User: The target is a bacterial DUF3168 domain-containing protein.

Target sequence: MSSIEREVENALLNVVSGITGVNFFTSERGTARTMPSVTVQATISGEELVPFSGVFKAPASITYVARADTTARADFDAKFYDILEQLYRDPDLASYLTSNSNITFYVAKVTGDNPAVIGQNRTWSRAMTLDITATAKK

Starting minibinder sequence: SEELNFYKEKLFKALLERMQLNSEKQENQLILKILEDKGEKSEKDKERMVYLKEQIIIIKEKMKKVEKRVEAVREIVREVKEREN

A model of the two together, with the target as the first chain:
């Protein structure tokens, strides 16, 4: 993973880090993640938003996982809602991310809510996906 | 409770829609700004600028409706919480 991908992941993690009762991870953690967990992952794509602009896209996700035997579905959904609310920043998420990182974020575009319930694996899992538009310049 | 969770889920979906619309608006505004700042603009650039301006207006109107829905559902969540305690 590049240092820019780490910057995006750490900036997003910082946005949600006030949530209690969960363990936070990024892509650089090993395979074992202590539940309940919130994982932030980002990849810098080679595609620029506008050709020759120097503005890159970074697809990202924020994934919440909890054990189903210790977390009722209703409590799982309520915690995910709390995590989602952390993305509501004044004046906007991109400005907050810029202020708390070494890169400039122009847009943090929410692209999807991918609810996934995995009862057979004794876990609940739910993710929010984002397309981030950023540049390495401050 | 199941009633509280039902309305919290409705609130979550409305908040998500608001975030998606706002993010799309911001991206369109960014692209428009980059195109406006170009020295020499192609006919495709000019056509794209017109399209983006129209889309921003459409998104703003949708956001007004979603804001009203968010406010309405937040109030319901508060009322349900109070009834259950």
């Amino acid at each position: 993973m590049s240092s820019i991908e780490r910057e995006v992941e750490n900036a997003l993690l910082n946005v949600v880090s006030g949530i209690t009762g969960v363990n936070f991870f990024t892509s650089e953690r090993g395979t074992a993640r202590t539940m309940p967990s919130v994982t932030v992952q980002a990849t810098i794509s080679g595609e620029e938003l506008v050709p020759f602009s120097g503005v890159f896209k970074a697809p990202a996700s924020i994934t919440y996982v909890a054990r189903a035997d210790t977390t009722a579905r209703a409590d799982f959904d309520a915690k995910f809602y709390d995590i989602l609310e952390q993305l509501y920043r004044d004046p906007d998420l991109a400005s907050y991310l810029t202020s708390n990182s070494n890169i400039t974020f122009y847009v943090a575009k929410v692209t999807g809510d991918n609810p996934a319930v995995i009862g057979q694996n004794r876990t609940w899992s739910r993710a929010m996906t984002l397309d981030i538009t950023a540049t390495a310049k401050k | 409770s199941e009633e509280l969770n039902f309305y919290k889920e409705k609130l979550f979906k409305a908040l998500l829609e608001r975030m998606q619309l706002n993010s799309e608006k911001q991206e369109n505004q960014l692209i428009l700004k980059i195109l406006e700042d170009k020295g020499e603009k192609s006919e495709k650039d000019k056509e794209r600028m017109v399209y983006l301006k129209e889309q921003i207006i459409i998104i703003k109107e949708k956001m007004k409706k979603v804001e009203k829905r968010v406010e309405a559902v937040r109030e319901i969540v508060r009322e349900v919480k109070e009834r259950e305690n």

All structures here are predicted, and every binding outcome is inferred from them rather than measured. What does the binder swap N5F do?

Advisor: Predicted affinity is about the same, so the parent sequence, the best design so far, keeps N5. In the binder's first helix, N5 only grazes target A74, whereas phenylalanine rests against target Y81. That aromatic contact brings no clear benefit.

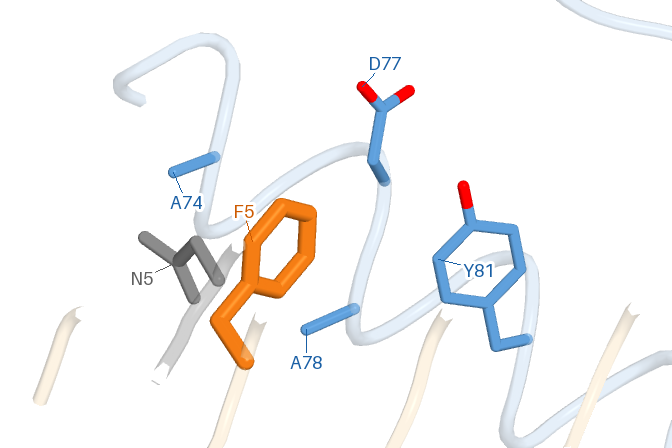
N5F beside target A74, D77, A78 and Y81, with the old side chain gray, the new one orange and target residues blue. Here and below, any dashes link polar atoms that lie close in one sampled model; the text follows the consensus of the predictions, so the two can differ.

User: What about S23W, further along that helix?

Advisor: It is predicted to impair binding and is dropped. S23 hydrogen-bonds to the backbone of target A108 and lies against target K109. The candidate has no reliable bound pose, possibly because tryptophan is too bulky to sit so near that strand.

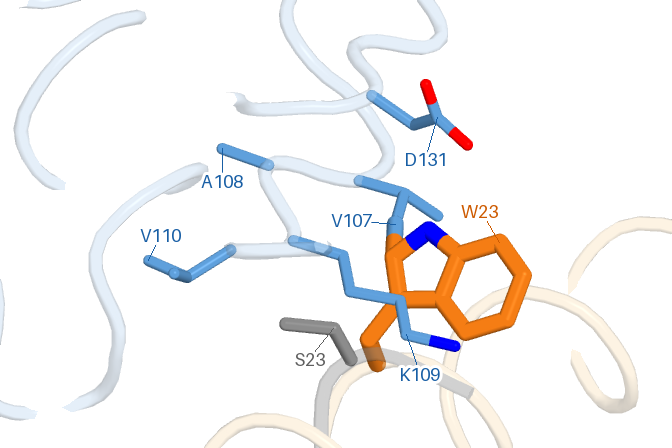
S23W near target V107, A108, K109 and V110.

User: How does K8R fare?

Advisor: Predicted affinity is higher, and this candidate becomes the parent sequence. K8 makes no lasting target contact, while arginine lies against Y81 and forms salt bridges with D82 and E85 on a target helix. Its broad, charged guanidinium group probably spans the acids better than lysine's amine.

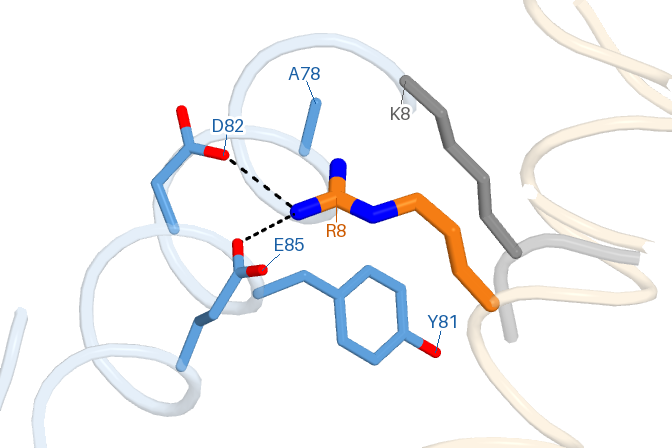
K8R with target Y81, D82 and E85.

User: What happens with M19S?

Advisor: Predicted binding is essentially unchanged, so M19 stays. Midway along the first helix, methionine packs against target Y88, K109 and V110. Serine only skims that patch, and binder I31 loses contact with target V50, suggesting that this packing contributes little.

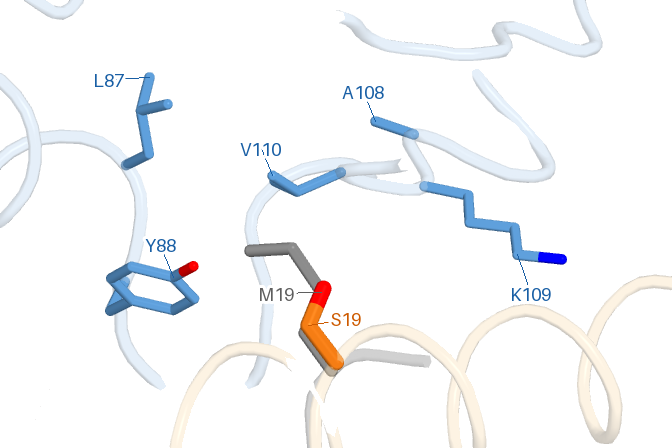
M19S near target Y88, A108, K109 and V110.

User: And M19V?

Advisor: This swap is predicted to impair binding severely and is not kept. Methionine's packing gives way to an uncertain pose. Since serine is tolerated, lost bulk is an unlikely cause; valine's branching next to the backbone may suit the helix or this site poorly.

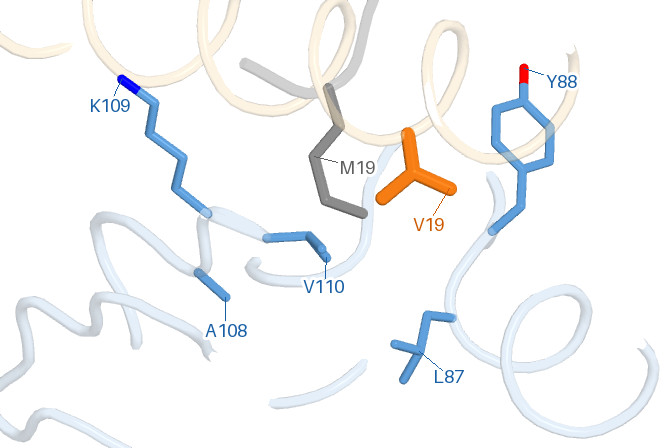
M19V beside target Y88, K109 and V110.

User: What does L30R do?

Advisor: Predicted affinity is far lower, so L30 remains. Late in the first helix, leucine nestles against target L49 and Y106. With arginine there is no dependable pose, plausibly because a charge is costly in this hydrophobic patch.

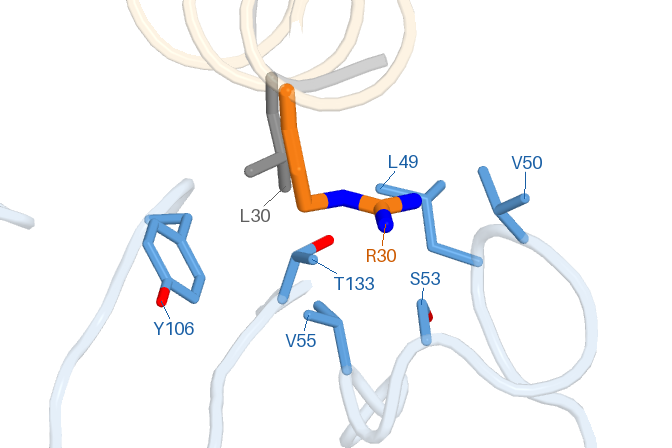
L30R laid onto the parent's pose, near target L49, V55 and Y106.

User: How about L30W?

Advisor: It is predicted to impair binding and is set aside. Tryptophan keeps leucine's partners and adds target V55 and T133, but binder E27 and I31 lose target L49, and I31 also loses target V50. The large ring may gain its contacts at its neighbors' expense.

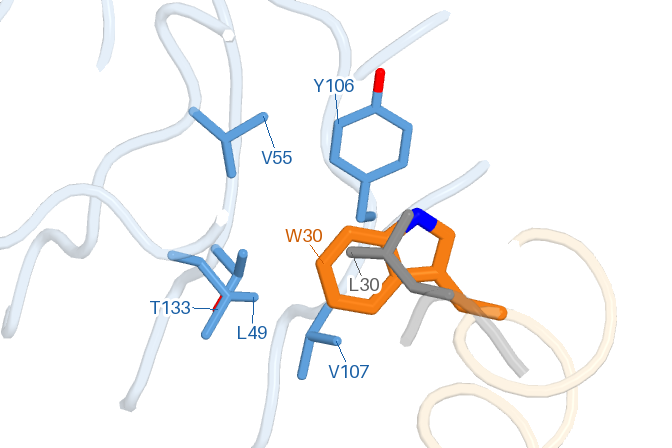
L30W among target L49, V55, Y106 and T133.

User: What is the outcome for S23F?

Advisor: This candidate has much lower predicted affinity, and S23 stays. Serine sits against target K109 in the parent sequence, whereas phenylalanine leaves the binder without a convincing placement. As with tryptophan, crowding is a likely cause.

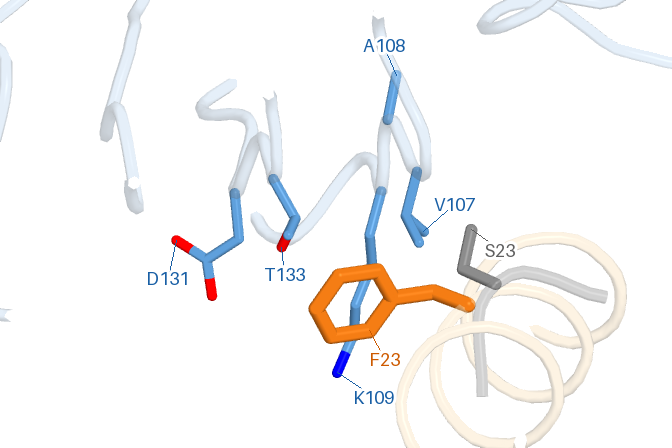
S23F beside target V107, A108 and K109.

User: What about R8H?

Advisor: Histidine is predicted to impair binding greatly, so R8 is retained. Arginine engages target Y81, D82 and E85, but this candidate has no trustworthy pose. Shorter and mostly uncharged, histidine probably cannot replace the salt bridges.

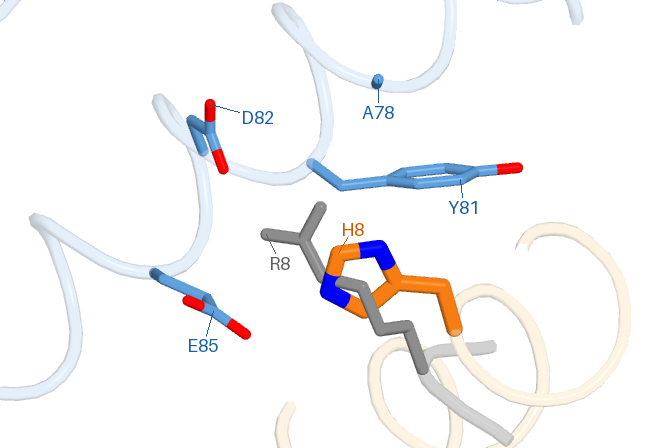
R8H near target Y81, D82 and E85.

User: And R8Y?

Advisor: Predicted affinity is lower, and the swap is dropped. Tyrosine loses arginine's packing and salt bridges and finds no stable partner. Binder E9 gains a hydrogen bond to target Y81, apparently too little to compensate.

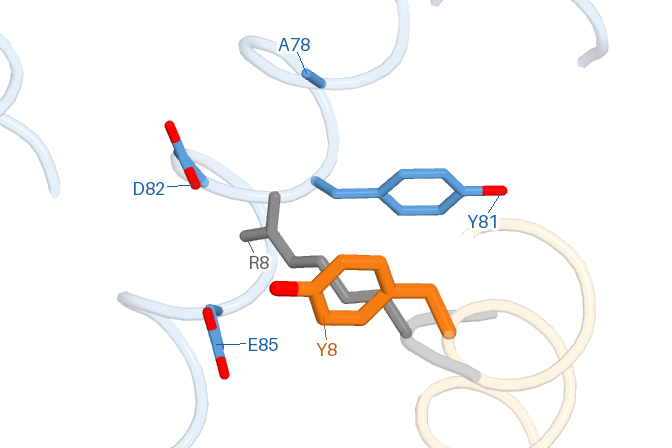
R8Y alongside target Y81, D82 and E85.

User: How does S23I compare with the parent sequence?

Advisor: Its predicted affinity is far lower, so serine stays. The parent's contact with target K109 gives way to an unresolved pose. Isoleucine, phenylalanine and tryptophan are all larger and lack serine's hydroxyl, suggesting a need for something small, and perhaps polar.

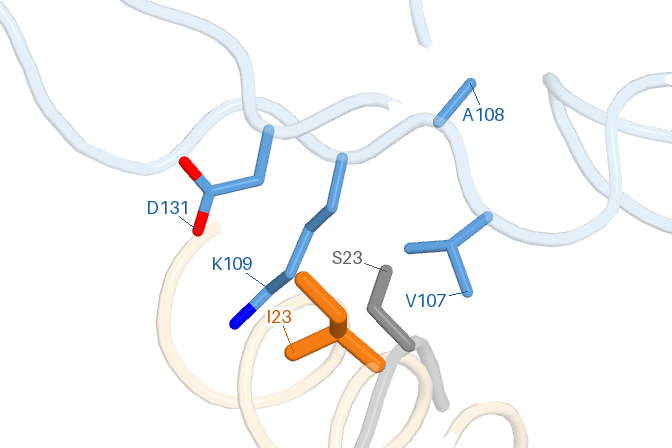
S23I near target V107, A108 and K109.

User: What does R8M do?

Advisor: It is predicted to impair binding and is not carried forward. Methionine touches target A78 instead of Y81, D82 and E85, while binder E27 and I31 lose packing against target L49 and V50, respectively. Length without charge seems insufficient here.

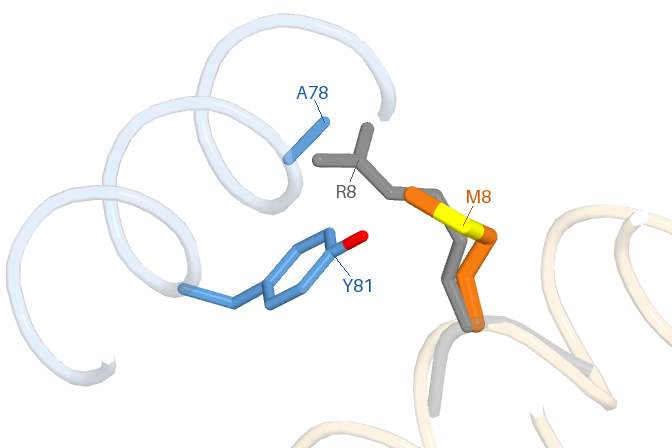
R8M with target A78 and Y81, the old binder laid onto the new pose.

User: What happens with M19N?

Advisor: It is predicted to improve binding greatly and joins the parent sequence. Asparagine keeps methionine's contacts with target Y88 and V110, gives up K109, and hydrogen-bonds to the backbone of target A108 and V110. Its amide probably satisfies exposed polar groups on that strand in a way methionine, serine and valine do not. This appears to outweigh binder I31 losing target V50.

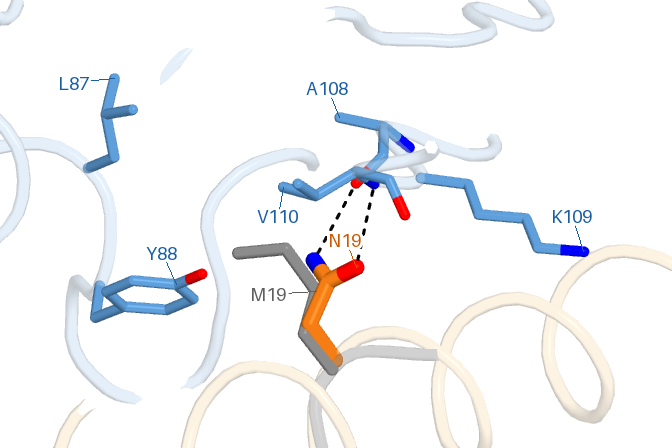
M19N beside target Y88, A108 and V110.

User: How about L15Y?

Advisor: Predicted affinity holds level, so L15 remains. Either side chain reaches from the first helix to Y88 in a target loop. Binder E9 gains a hydrogen bond to target Y81, without evident benefit.

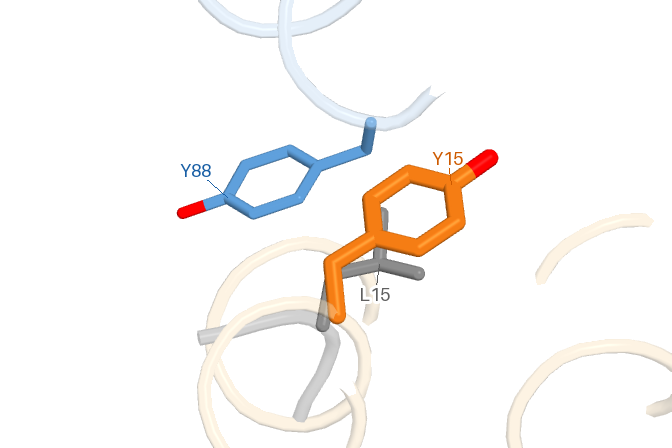
L15Y next to target Y88.

User: And N5M?

Advisor: There is little change in predicted binding, and N5 stays. In the current parent sequence, it hydrogen-bonds to the backbone of target A74 and touches target Y81. Methionine keeps Y81 and trades the bond for packing against target D77, seemingly an even exchange.

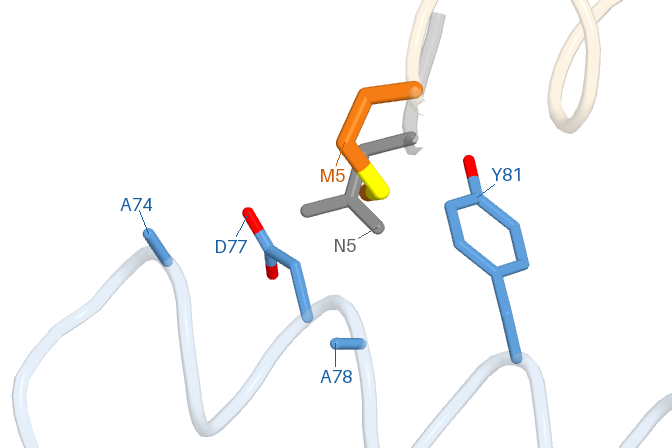
N5M near target A74, D77 and Y81.

User: What does L16F do?

Advisor: Predicted affinity is higher, making this candidate the parent sequence. Both residues pack from the first helix against target V110, while R74 in the binder's second helix gains a salt bridge with target D90. The ring may subtly reseat the binder, but its own contacts do not explain the gain.

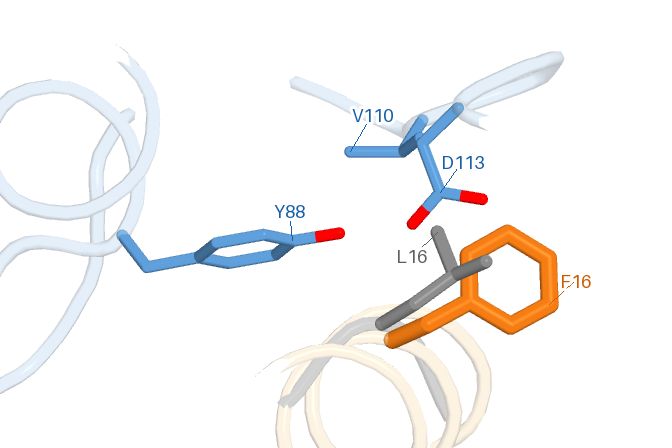
L16F with target Y88, V110 and D113.

User: How does F12L fare?

Advisor: Binding is predicted to stay about the same, so F12 is kept. From the first helix, it contacts target Y81, L84, E85 and Y88, and leucine retains all but L84. Binder N19, Q20 and N22 gain packing against target Y88, K109 and D92, respectively, while binder R74 loses its salt bridge. These shifts may cancel out.

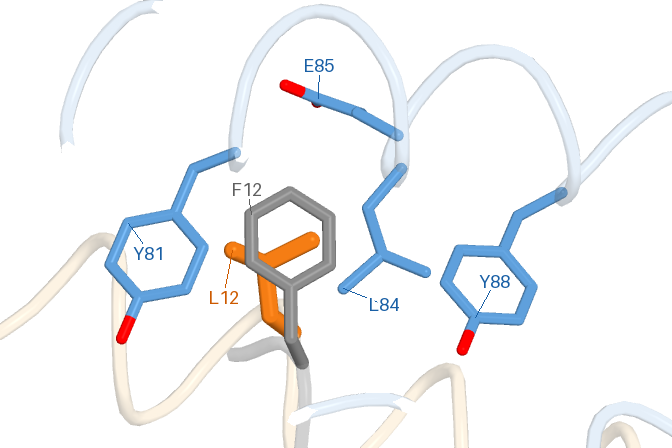
F12L among target Y81, L84, E85 and Y88.

User: Which design is best overall?

Advisor: K8R+L16F+M19N, which has a confidently modelled interface and far higher predicted affinity than the start.

Final sequence: SEELNFYREKLFKALFERNQLNSEKQENQLILKILEDKGEKSEKDKERMVYLKEQIIIIKEKMKKVEKRVEAVREIVREVKEREN

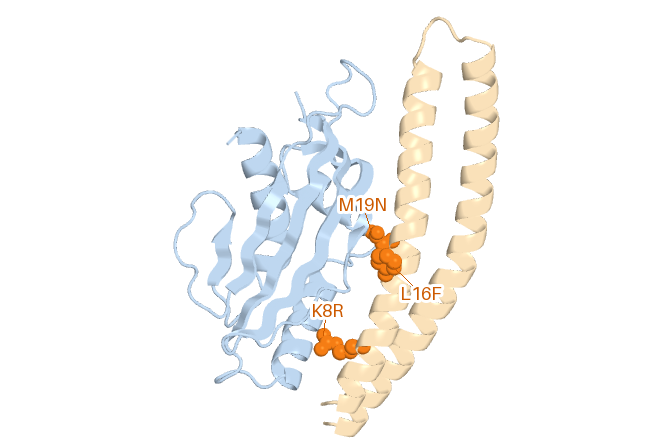
The final complex, with the target pale blue, the binder pale orange and the K8R+L16F+M19N side chains as orange spheres.

User: What does this target want from a binder?

Advisor: The predictions favor a long helix that combines well-placed polar groups with hydrophobic packing. Binder position 8 suits arginine, which reaches target D82 and E85, and position 19 suits asparagine, which bonds to the target backbone at A108 and V110. Phenylalanine is preferred over leucine at 16, against target V110, while a small serine fits at 23 and leucine at 30 meets target L49 and Y106.

Binder positions 5, 12 and 15, around target Y81 and Y88, accept the hydrophobic or aromatic swaps tried without a predicted gain. The predictions argue against replacing R8, putting valine at 19, adding hydrophobic bulk at 23, or placing a positive charge or a very large ring at 30.